The target is a DUF2007 domain-containing protein from Rhodospirillales, and the binder is an antibody Fv.

Target sequence: MKELLRSNDVILINWLQVLLKNDGIDTVVFDEYTSVMEGSLGAIQRHIMVSSNQYLNAWKLIKEAGKADQLD

Starting binder, with heavy-chain residues prefixed H: and light-chain residues L:, each chain numbered sequentially: VH: DVQLVESGGGLVQPGGSRKLSCAASGFKFKKSAMHWVRQAPEMGLEWVAYINSSGSEKYYGDTVKGRFTISRDNPKNTLFLQMTSLRSEDTAMYYCAREGELKKDSGLGMDYWGQGTSVTVSS VL: NIMLTQSPSSLAVSAGERVTMSCKSTQSLLLSFNGKSDLAWYQQKPGQSPKLLIYWASTRASGVPDRFTGSGSGTDFTLTINSVQPEDLAVYYCHQIYTLWTFGGGTKLEIK

The two are predicted to dock like this:
Amino acid sequence: MKELLRSNDVILINWLQVLLKNDGIDTVVFDEYTSVMEGSLGAIQRHIMVSSNQYLNAWKLIKEAGKADQLD
Amino acid sequence: DVQLVESGGGLVQPGGSRKLSCAASGFKFKKSAMHWVRQAPEMGLEWVAYINSSGSEKYYGDTVKGRFTISRDNPKNTLFLQMTSLRSEDTAMYYCAREGELKKDSGLGMDYWGQGTSVTVSS
Amino acid sequence: NIMLTQSPSSLAVSAGERVTMSCKSTQSLLLSFNGKSDLAWYQQKPGQSPKLLIYWASTRASGVPDRFTGSGSGTDFTLTINSVQPEDLAVYYCHQIYTLWTFGGGTKLEIK
Repeated sequence: MKELLRSNDVILINWLQVLLKNDGIDTVVFDEYTSVMEGSLGAIQRHIMVSSNQYLNAWKLIKEAGKADQLD
Repeated sequence: DVQLVESGGGLVQPGGSRKLSCAASGFKFKKSAMHWVRQAPEMGLEWVAYINSSGSEKYYGDTVKGRFTISRDNPKNTLFLQMTSLRSEDTAMYYCAREGELKKDSGLGMDYWGQGTSVTVSS
Repeated sequence: NIMLTQSPSSLAVSAGERVTMSCKSTQSLLLSFNGKSDLAWYQQKPGQSPKLLIYWASTRASGVPDRFTGSGSGTDFTLTINSVQPEDLAVYYCHQIYTLWTFGGGTKLEIK
């Protein structure tokens, strides 16, 4: 499994999962909490994961959907 | 003005090695994915290699896989192609090409190409 | 691997004539999320590097004249030049971006 991107934008994450699924790419999302970094409340980062053999195609689809700025 | 200038071609013997360079200017090289594409004399275009903007992902055409290595030096705005175990069928003009962006009205097409550098593999 | 077959391999026409050329893919290039096909067309004039003409099968790249029209979807694609000009003498390549990167064999256009 390889990480495509991480974001705290739940709407973007859900939208990307649907987009990738429509083109036959399965993803898994997990939450990562960053505690104490900014006081009493943690920040939530979500990670979209894909199999290594679909990584290039997923990367290309995200770029073709106009979300290249989310990739690094 | 966007500019891509390939260099490092020339005559090489079969089994030899050669490293091509592509000097980029006039755009944010570190933000762009890059390709190498070659064209044998009087033949069509053949995709050779891809590298993403950070250099973390690299992909190769079947005919060069295991023999060629694409790399980049983002601080120096330079793309490379290391060729080894060269064969006569590797004789071609080698182009570097920038992958386009949707903002640039090019999709993911190769929206800018260098002039090419010629590699001749001959005994 | 996706293969692209272009036809004809060459043709010759007079300036002002309409030209069509074909590109056929062994697999569908259709992107489900936007309904576009992941095919590009390039023009390579003698002694020059290729130039992007069309992406997503039918969208003209910046600066490409209106006489160049891409059409088709899925596996069958056409490049049309509505009124050929002398400067259109070139080899035209289709290129799929769907899985890896593959070029067609080219169609050589000559002007009588």

Every structure here, and every increase, decrease or neutral effect, is a computational estimate, not a measurement.

## Variant 1: H:L108I/L:L31V

Both changes swap one greasy side chain for another. In CDR-H3, H:L108 lies against target K60, K63 and E64. In CDR-L1, L:L31 only grazes target D23, L61 and E64.

The variant is a far poorer predicted binder than the starting design, which remains the incumbent. The model finds no placement of the variant that can be trusted, so there are no new contacts to read. Neither change alters charge or polarity, and the contacts don't explain so large a loss or show which change matters more.

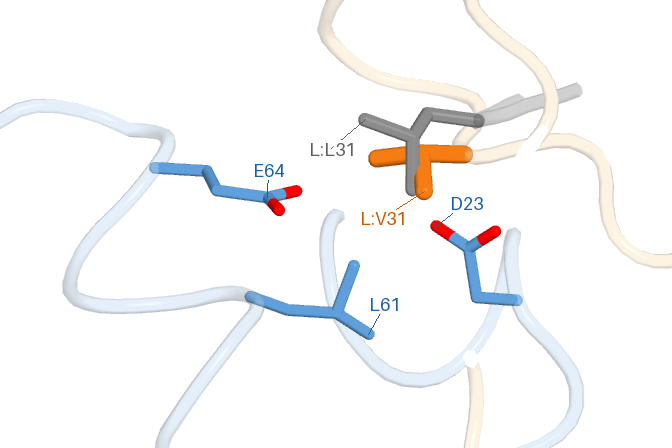
Close-up of L:L31V near target D23, L61 and E64, with the old side chain in gray, the new one in orange and the target's residues in blue. Only one of the repeated predictions is pictured each time, with dashes for its possible hydrogen bonds; some don't hold up in repeat predictions, and the text doesn't count them.

## Variant 2: H:L108Y/L:Y98H

H:L108, resting on target K60, K63 and E64, becomes a larger aromatic residue with a hydroxyl. In CDR-L3, L:Y98, which has only faint contact with target N57 and K60, becomes histidine.

The modelled interaction gets weaker, and the incumbent stays. H:Y108 hydrogen-bonds to the backbone of target K63 and still touches K63 and E64, but its contact with K60 is gone. L:H98 is as loosely placed as the tyrosine was. Elsewhere, H:N52 now meets target W59, while L:F33 loses its backbone hydrogen bond to target D23. The bulkier tyrosine may fit less well beside the lysines, though the two changes are not separated.

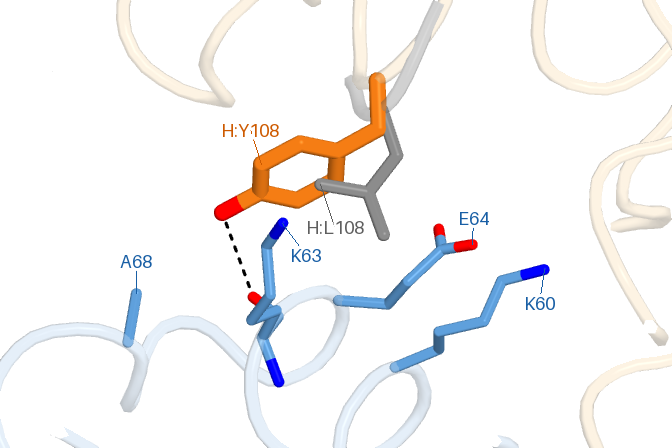
Close-up of H:L108Y with target K60, K63, E64 and A68.

## Variant 3: H:L108E/L:F33Y

The first change puts a negative charge where H:L108 touches target K60, K63 and E64. The second adds a hydroxyl to L:F33 in CDR-L1, whose ring lies among target L19, L61, E64 and A65 and whose backbone hydrogen-bonds to target D23.

This variant is expected to be a much weaker binder, so the incumbent is kept. Again no reliable placement emerges, and the contacts of the new residues remain unknown. One plausible cost is the loss of a nonpolar side chain at H:108, since glutamate could attract the lysines but would also sit near the like-charged E64. The hydroxyl at L:33 may contribute too.

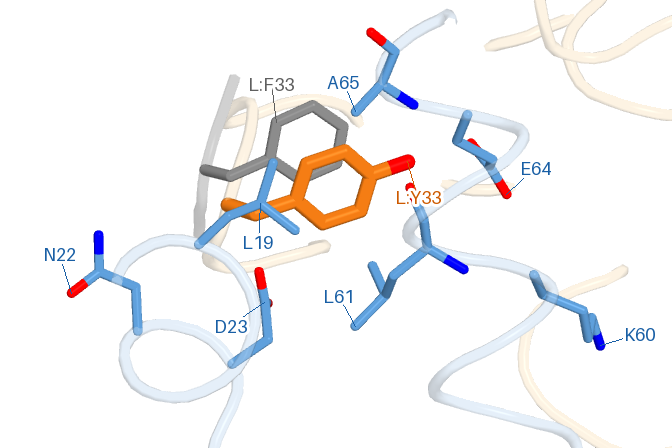
L:F33Y laid onto the earlier design's pose, with target L19, N22, D23, K60, L61, E64 and A65.

## Variant 4: H:A33E/L:T99S

H:A33, in CDR-H1, is a small residue just within reach of target K63; the change makes it long and negatively charged. In CDR-L3, L:T99 lightly touches target N57 and K60, and serine trims it by a methyl group.

The variant is a better predicted binder and becomes the incumbent, carrying both changes forward. H:E33 forms a salt bridge with target K63, lies against it, and hydrogen-bonds to target W59. L:S99 keeps the same slight contacts as threonine. The opposite charges of H:E33 and K63 offer a likely reason, although the pair was not split.

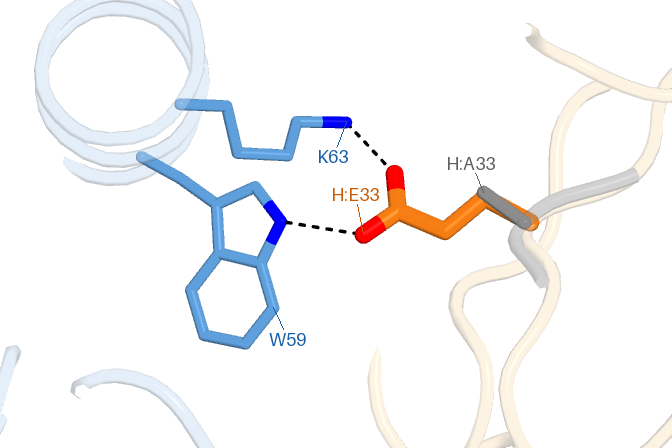
Close-up of H:A33E with target W59 and K63.

## Variant 5: H:Y59M/L:W101E

In CDR-H2, the ring of H:Y59 rests on target L56, and methionine replaces it with a flexible, nonpolar chain. In CDR-L3, the broad ring of L:W101 covers target L56 and K60, and glutamate replaces it with a charge.

The modelled interaction becomes far weaker, and the incumbent holds. H:M59 still reaches L56, and L:E101 makes a salt bridge with K60 but no longer covers L56. Other light-chain contacts appear: L:I97 with K60, L:Y98 with the backbone of D23, and L:S99 with N57. Hydrogen bonds from H:E33 to W59 and from the backbone of L:F33 to D23 disappear. Lost aromatic surface may outweigh the new salt bridge, but either change could be responsible.

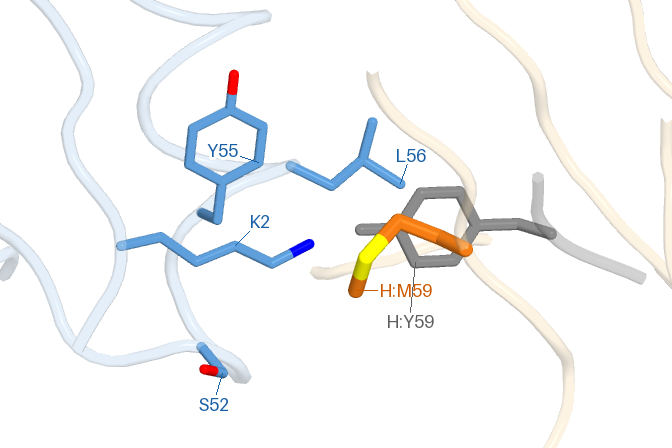
Close-up of H:Y59M with target K2, S52, Y55 and L56.

## Variant 6: L:S32N

This single change lengthens a polar side chain in CDR-L1. L:S32 touches target N22 and hydrogen-bonds to its backbone; it also bonds to target D23 through both its side chain and its own backbone.

The variant is expected to be a stronger binder and replaces the incumbent. L:N32 keeps the contact with N22, the hydrogen bond to N22's backbone and its own backbone bond to D23. The side-chain bond to D23 is missing. The benefit belongs to this change alone, but the listed contacts, one fewer than before, don't explain it.

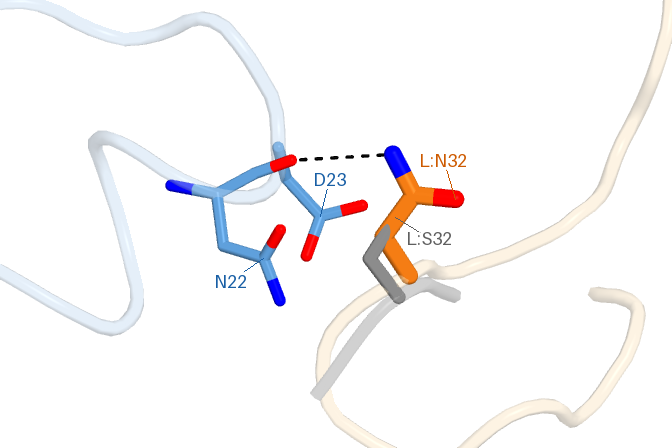
Close-up of L:S32N with target N22 and D23.

## Variant 7: H:S53G/L:L31K

H:S53, in CDR-H2, has no lasting contact with the target, and glycine removes its side chain. L:L31 skims target D23, L61 and E64, and lysine gives that position a positive charge.

The modelled interaction gets stronger, and this variant becomes the incumbent with both changes. L:K31 forms a salt bridge with target E64 and lies against D23. The backbone of H:G53 hydrogen-bonds to target D72, and neighboring H:S54 now bonds to D72 through both backbone and side chain. Lysine's charge suits the two acidic residues and probably helps, but the share due to glycine is unresolved.

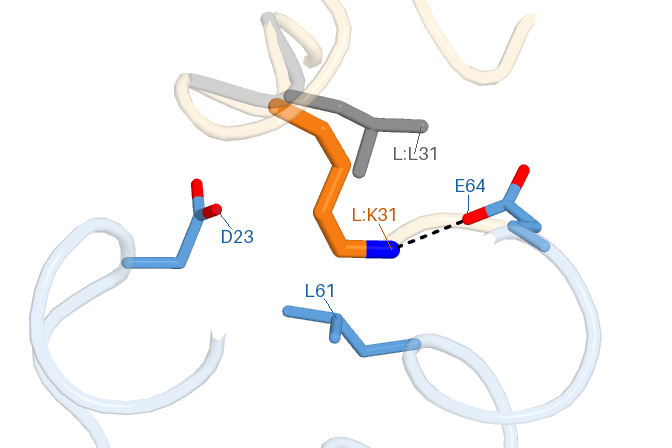
Close-up of L:L31K with target D23, L61 and E64.

## Variant 8: H:G100S/H:K103P

Both changes fall in CDR-H3, at residues without a lasting target contact. One adds a small polar side chain at H:100; the other replaces a charged, flexible lysine with rigid proline at H:103.

This is a poorer predicted binder, and the incumbent remains. The backbone of H:S100 gains a hydrogen bond to target K63, while H:P103 still touches nothing. The backbone bonds from H:G53 and H:S54 to target D72 are lost. Proline may disturb the loop's shape, but the contacts cannot settle the cause.

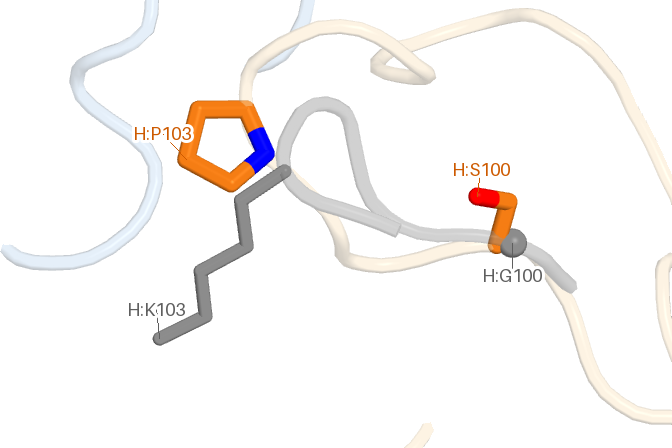
Close-up of H:G100S and H:K103P, with no target residue close enough to be drawn.

## Variant 9: H:E33A/L:N32S

Here two positions return to their starting residues. H:E33 holds target K63 by a salt bridge and close contact, and hydrogen-bonds to W59. L:N32 touches target N22, bonds to its backbone, and makes a backbone bond to D23.

The variant is expected to bind more weakly than the incumbent, which stays. H:A33 merely skims K63, and L:S32 loses the bond to N22's backbone while keeping its other two contacts. Also gone are the backbone bonds from H:G53 and H:S54 to D72 and the bond from L:W56 to E64. Losing the charge pairing with K63 is a likely factor, though the two reversions are tested together.

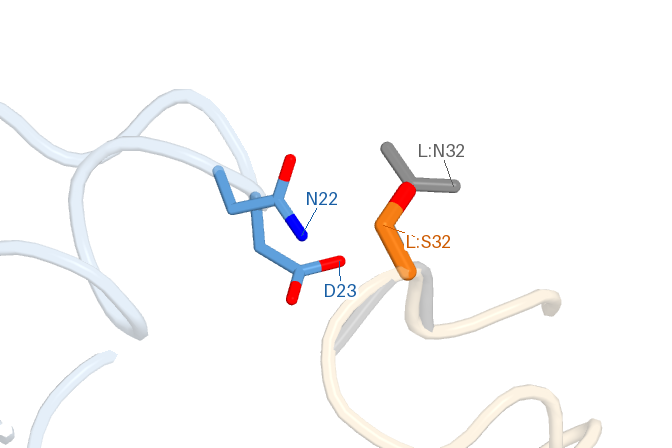
Close-up of L:N32S with target N22 and D23.

## Variant 10: L:I97V/L:L100Y

Both residues lie in CDR-L3 and reach target K60 through backbone hydrogen bonds. Valine slightly shortens the side chain at L:97, while tyrosine brings a large aromatic ring to L:100.

The predicted binding is essentially unchanged, and the incumbent is retained. Both backbone bonds to K60 survive, as might be expected when only side chains change. L:Y100 also meets target L56, while L:K31 loses its close contact with D23 but not its salt bridge.

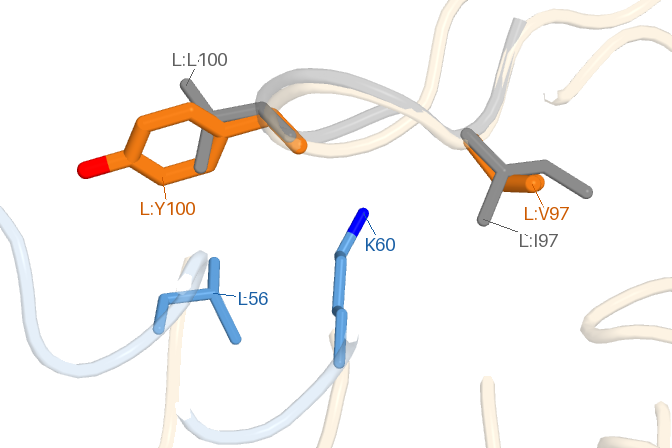
Close-up of L:I97V and L:L100Y with target L56 and K60.

## Variant 11: L:L100Y

The tyrosine change is now made alone. In the incumbent, L:L100 offers target K60 a backbone hydrogen bond, with no lasting side-chain contact.

Again the predicted binding is level with the incumbent's, which keeps its leucine. L:Y100 retains the bond to K60 and rests on target L56. The extra aromatic contact brings no clear predicted benefit, perhaps because the backbone is what matters most here.

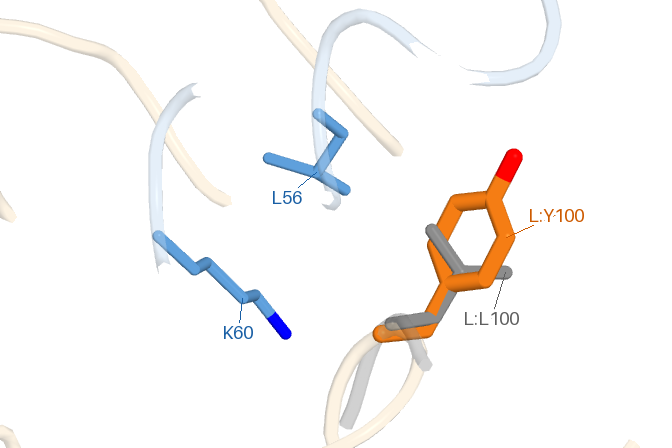
Close-up of L:L100Y with target L56 and K60.

## Variant 12: H:E99D/L:S99F

H:E99, in CDR-H3, forms a salt bridge with target K63; aspartate keeps the charge on a shorter side chain. L:S99 sits loosely near target N57 and K60, and phenylalanine makes it large and aromatic.

The variant is a far poorer predicted binder, leaving the incumbent in place. H:D99 has no lasting target contact, while L:F99 lies against N57. H:L108 loses K60, and the backbone bonds from H:G53 and H:S54 to D72 vanish. Aspartate is probably too short to keep the salt bridge, but the bulky phenylalanine may also do harm.

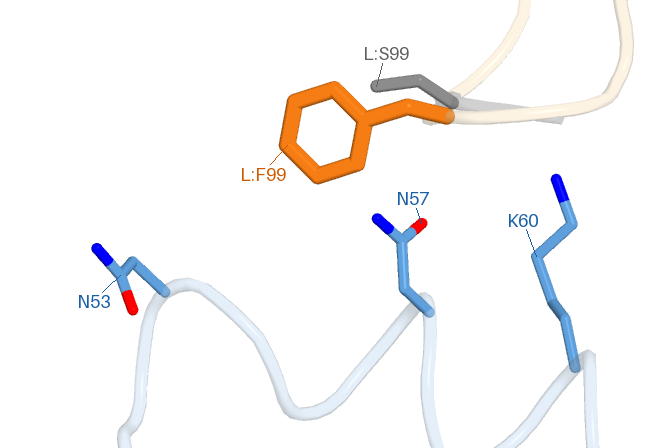
Close-up of L:S99F with target N53, N57 and K60.

## Variant 13: H:Y50F/H:L108F

In CDR-H2, H:Y50 lightly touches target L56, W59 and K63, and the change removes its hydroxyl. H:L108 rests on target K60, K63 and E64, and phenylalanine offers a flat ring instead.

The modelled interaction gets weaker, so the incumbent stands. H:F50 only brushes W59. H:F108 touches K63 and E64 but not K60. The bond from H:E33 to W59 and the backbone bonds from H:G53 and H:S54 to D72 are also lost. The ring may cover the lysines less well than leucine does, though H:Y50F could share the blame.

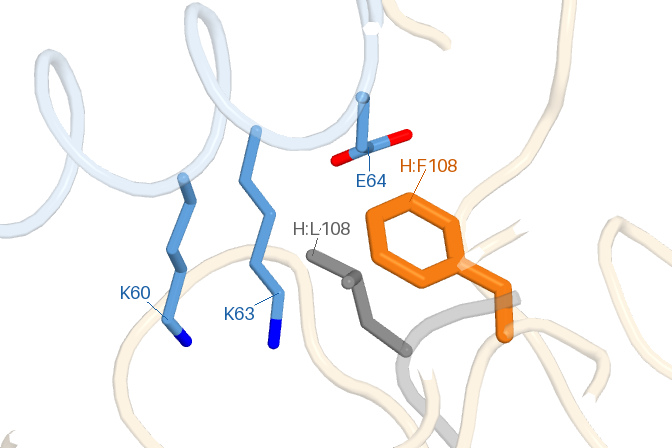
Close-up of H:L108F with target K60, K63 and E64.

## Variant 14: L:I97P/L:S99G

L:I97 makes a backbone hydrogen bond to target K60, and proline stiffens the chain there. L:S99 makes slight contact with target N57 and K60, and glycine removes its side chain.

No clear difference in predicted binding results, and the incumbent is kept. L:P97 preserves its backbone bond to K60, and L:G99 gains one, while L:L100 loses its own. H:G100 gains a backbone bond to K63. H:E33 and L:K31 lose close contact with K63 and D23 respectively, but keep their salt bridges. The gains and losses plausibly offset each other.

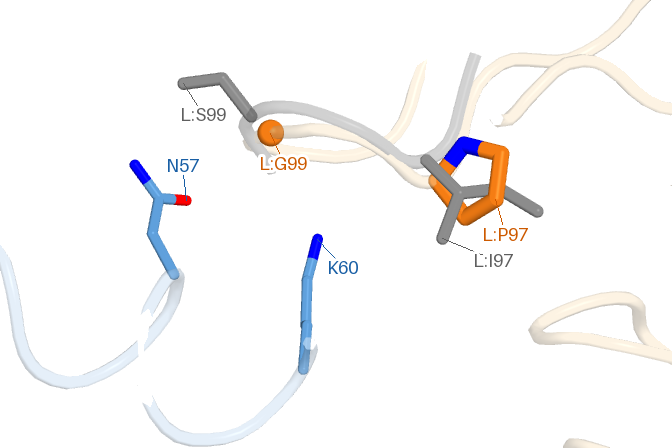
Close-up of L:I97P and L:S99G with target N57 and K60.

## Variant 15: H:Y59F/H:L102F

H:Y59 rests on target L56, and phenylalanine keeps the ring without the hydroxyl. In CDR-H3, H:L102 lies against target E64, and the same residue replaces leucine with a bulkier aromatic.

This variant is expected to be a much weaker binder; the incumbent remains. The whole binder shifts on the target. H:F59 touches Y55, L56 and W59, but H:F102 loses its hold on E64. H:Y50 and H:E57 now meet W59, and L:K31 meets L61, while H:E33 loses its bond to W59 and the backbone bonds to D72 break. Phenylalanine's bulk at H:102 may force the shift, but the loss cannot be assigned to one change.

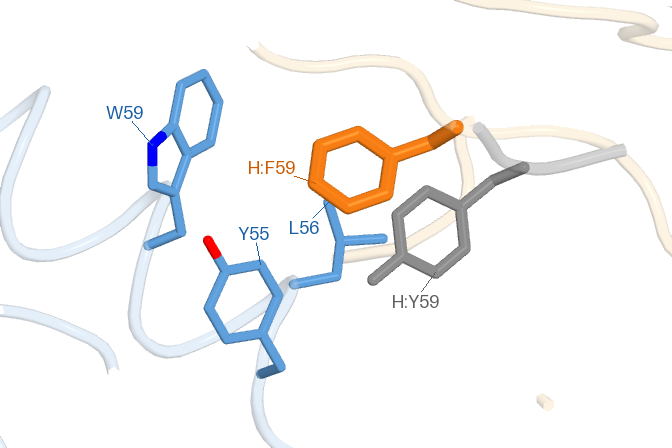
Close-up of H:Y59F with target Y55, L56 and W59.

## Variant 16: H:E33Y/L:Y98N

H:E33 pairs with target K63 through charge and contact, and hydrogen-bonds to W59; tyrosine swaps the charge for an aromatic ring. L:Y98 has slight contact with target N57 and K60, and asparagine is smaller and more polar.

The predicted binding is far weaker, and the incumbent is unchanged. H:Y33 still bonds to W59 and lies against both W59 and K63, but without a salt bridge. L:N98 touches its neighbors as faintly as before, and L:K31 loses its salt bridge with E64. Loss of charge pairing on both chains fits the result, although L:Y98N may contribute.

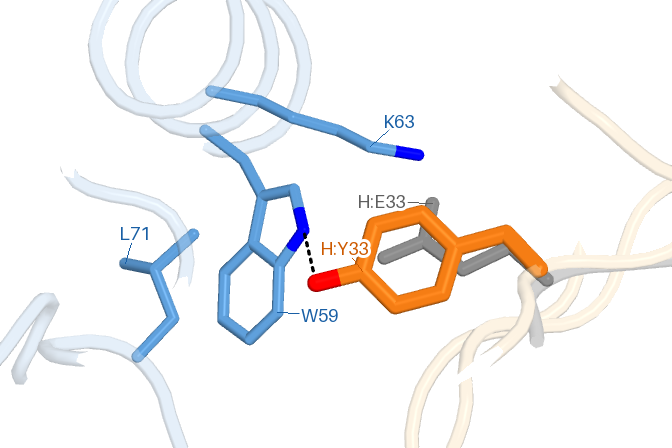
Close-up of H:E33Y with target W59, K63 and L71.

## Variant 17: H:S54E/L:F33T

H:S54 hydrogen-bonds to target D72 through both backbone and side chain, and glutamate adds a negative charge. L:F33 fills the space among target L19, L61, E64 and A65 and makes a backbone bond to D23; threonine is much smaller.

The variant is a far poorer predicted binder, and the incumbent stays. H:E54 has no lasting target contact, and H:G53 also loses D72. L:T33 keeps L19, L61 and the backbone bond, but not E64 or A65. L:K31 moves from D23 to L61, and L:W56 loses its bond to E64. Repulsion between H:E54 and D72 and the lost ring at L:33 are both plausible causes.

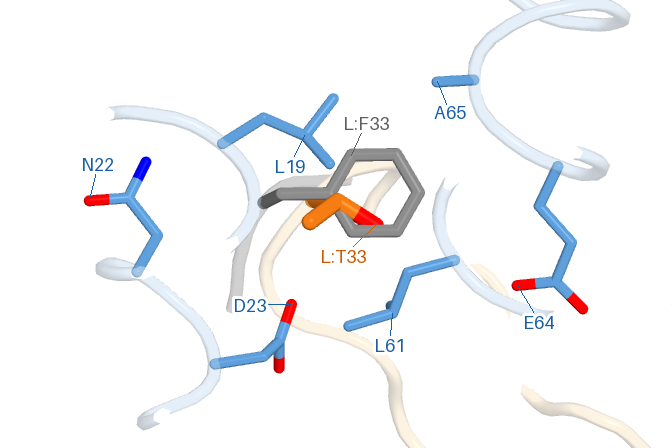
Close-up of L:F33T with target L19, N22, D23, L61, E64 and A65.

## Variant 18: L:K31R/L:D38S

L:K31 forms a salt bridge with target E64 and lies against D23; arginine keeps its positive charge. L:D38, also in CDR-L1, sits near E64 with the same negative charge, which serine removes.

The modelled interaction is much weaker, so the incumbent is retained. Yet L:R31 keeps the salt bridge, touches L61 and E64, and bonds to N57, while L:S38 bonds to E64. L:N32 now meets D23. Against this, the backbone bond from H:G53 to D72, the contact of H:L108 with K60 and the bond from L:W56 to E64 are lost. These contacts don't clearly explain so large a drop.

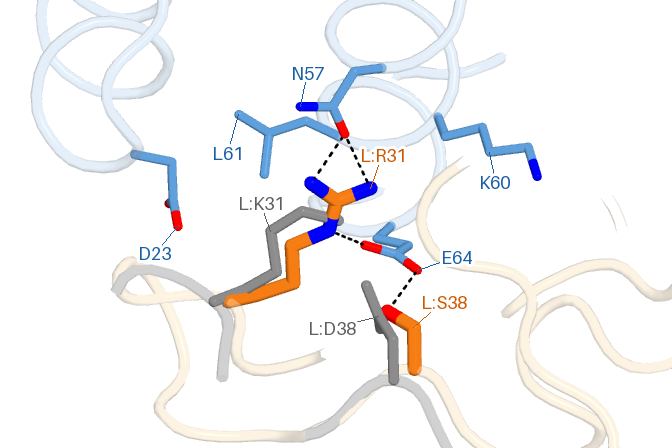
Close-up of L:K31R and L:D38S with target D23, N57, K60, L61 and E64.

## The final design

The best design is the one reached with H:S53G/L:L31K. It carries H:A33E, H:S53G, L:L31K, L:S32N and L:T99S, and is a far better predicted binder than the starting design.

Final binder: VH: DVQLVESGGGLVQPGGSRKLSCAASGFKFKKSEMHWVRQAPEMGLEWVAYINGSGSEKYYGDTVKGRFTISRDNPKNTLFLQMTSLRSEDTAMYYCAREGELKKDSGLGMDYWGQGTSVTVSS VL: NIMLTQSPSSLAVSAGERVTMSCKSTQSLLKNFNGKSDLAWYQQKPGQSPKLLIYWASTRASGVPDRFTGSGSGTDFTLTINSVQPEDLAVYYCHQIYSLWTFGGGTKLEIK

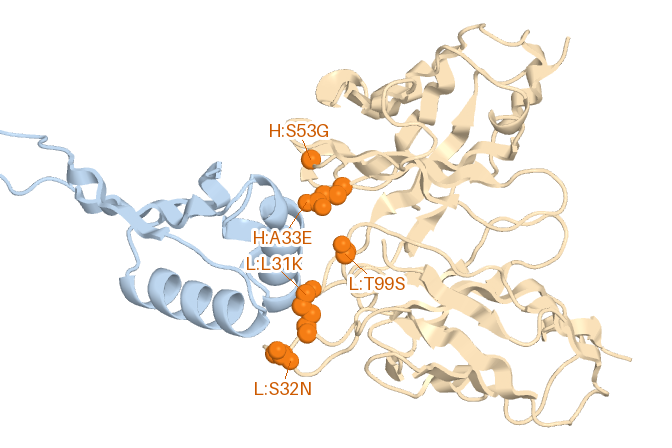
The whole final complex, with the target in pale blue, the binder in pale orange and the side chains that differ from the start as orange spheres.

## What this target wants from a binder

The predictions favor matching charge to the target's helical surface. Target K63 suits acidic side chains at H:33 and H:99, with glutamate modelled as reaching it where aspartate at H:99 does not. Target E64 and D23 suit lysine at L:31. Arginine is not a proven substitute, since its only test also changed L:D38.

Between these charges, the predictions favor well-fitted nonpolar and aromatic side chains. Leucine at H:108 outperforms isoleucine, tyrosine, glutamate and phenylalanine, though always with a second change present. Retaining H:Y59, H:L102, L:F33 and L:W101 is the cautious choice for the same reason: variants altering them do worse, but none isolates the cause.

At L:32, asparagine is favored over serine by a single-change test, even though the contacts don't say why. Near target D72, small residues at H:53 and H:54 allow hydrogen bonds, and an added negative charge is best avoided.

L:97 and L:100 are more tolerant, as their backbones supply the bonds to target K60. Tyrosine at L:100 adds contact without a clear predicted gain. The broader lesson is that a new contact, even a salt bridge, does not ensure stronger predicted binding if the surrounding fit is lost.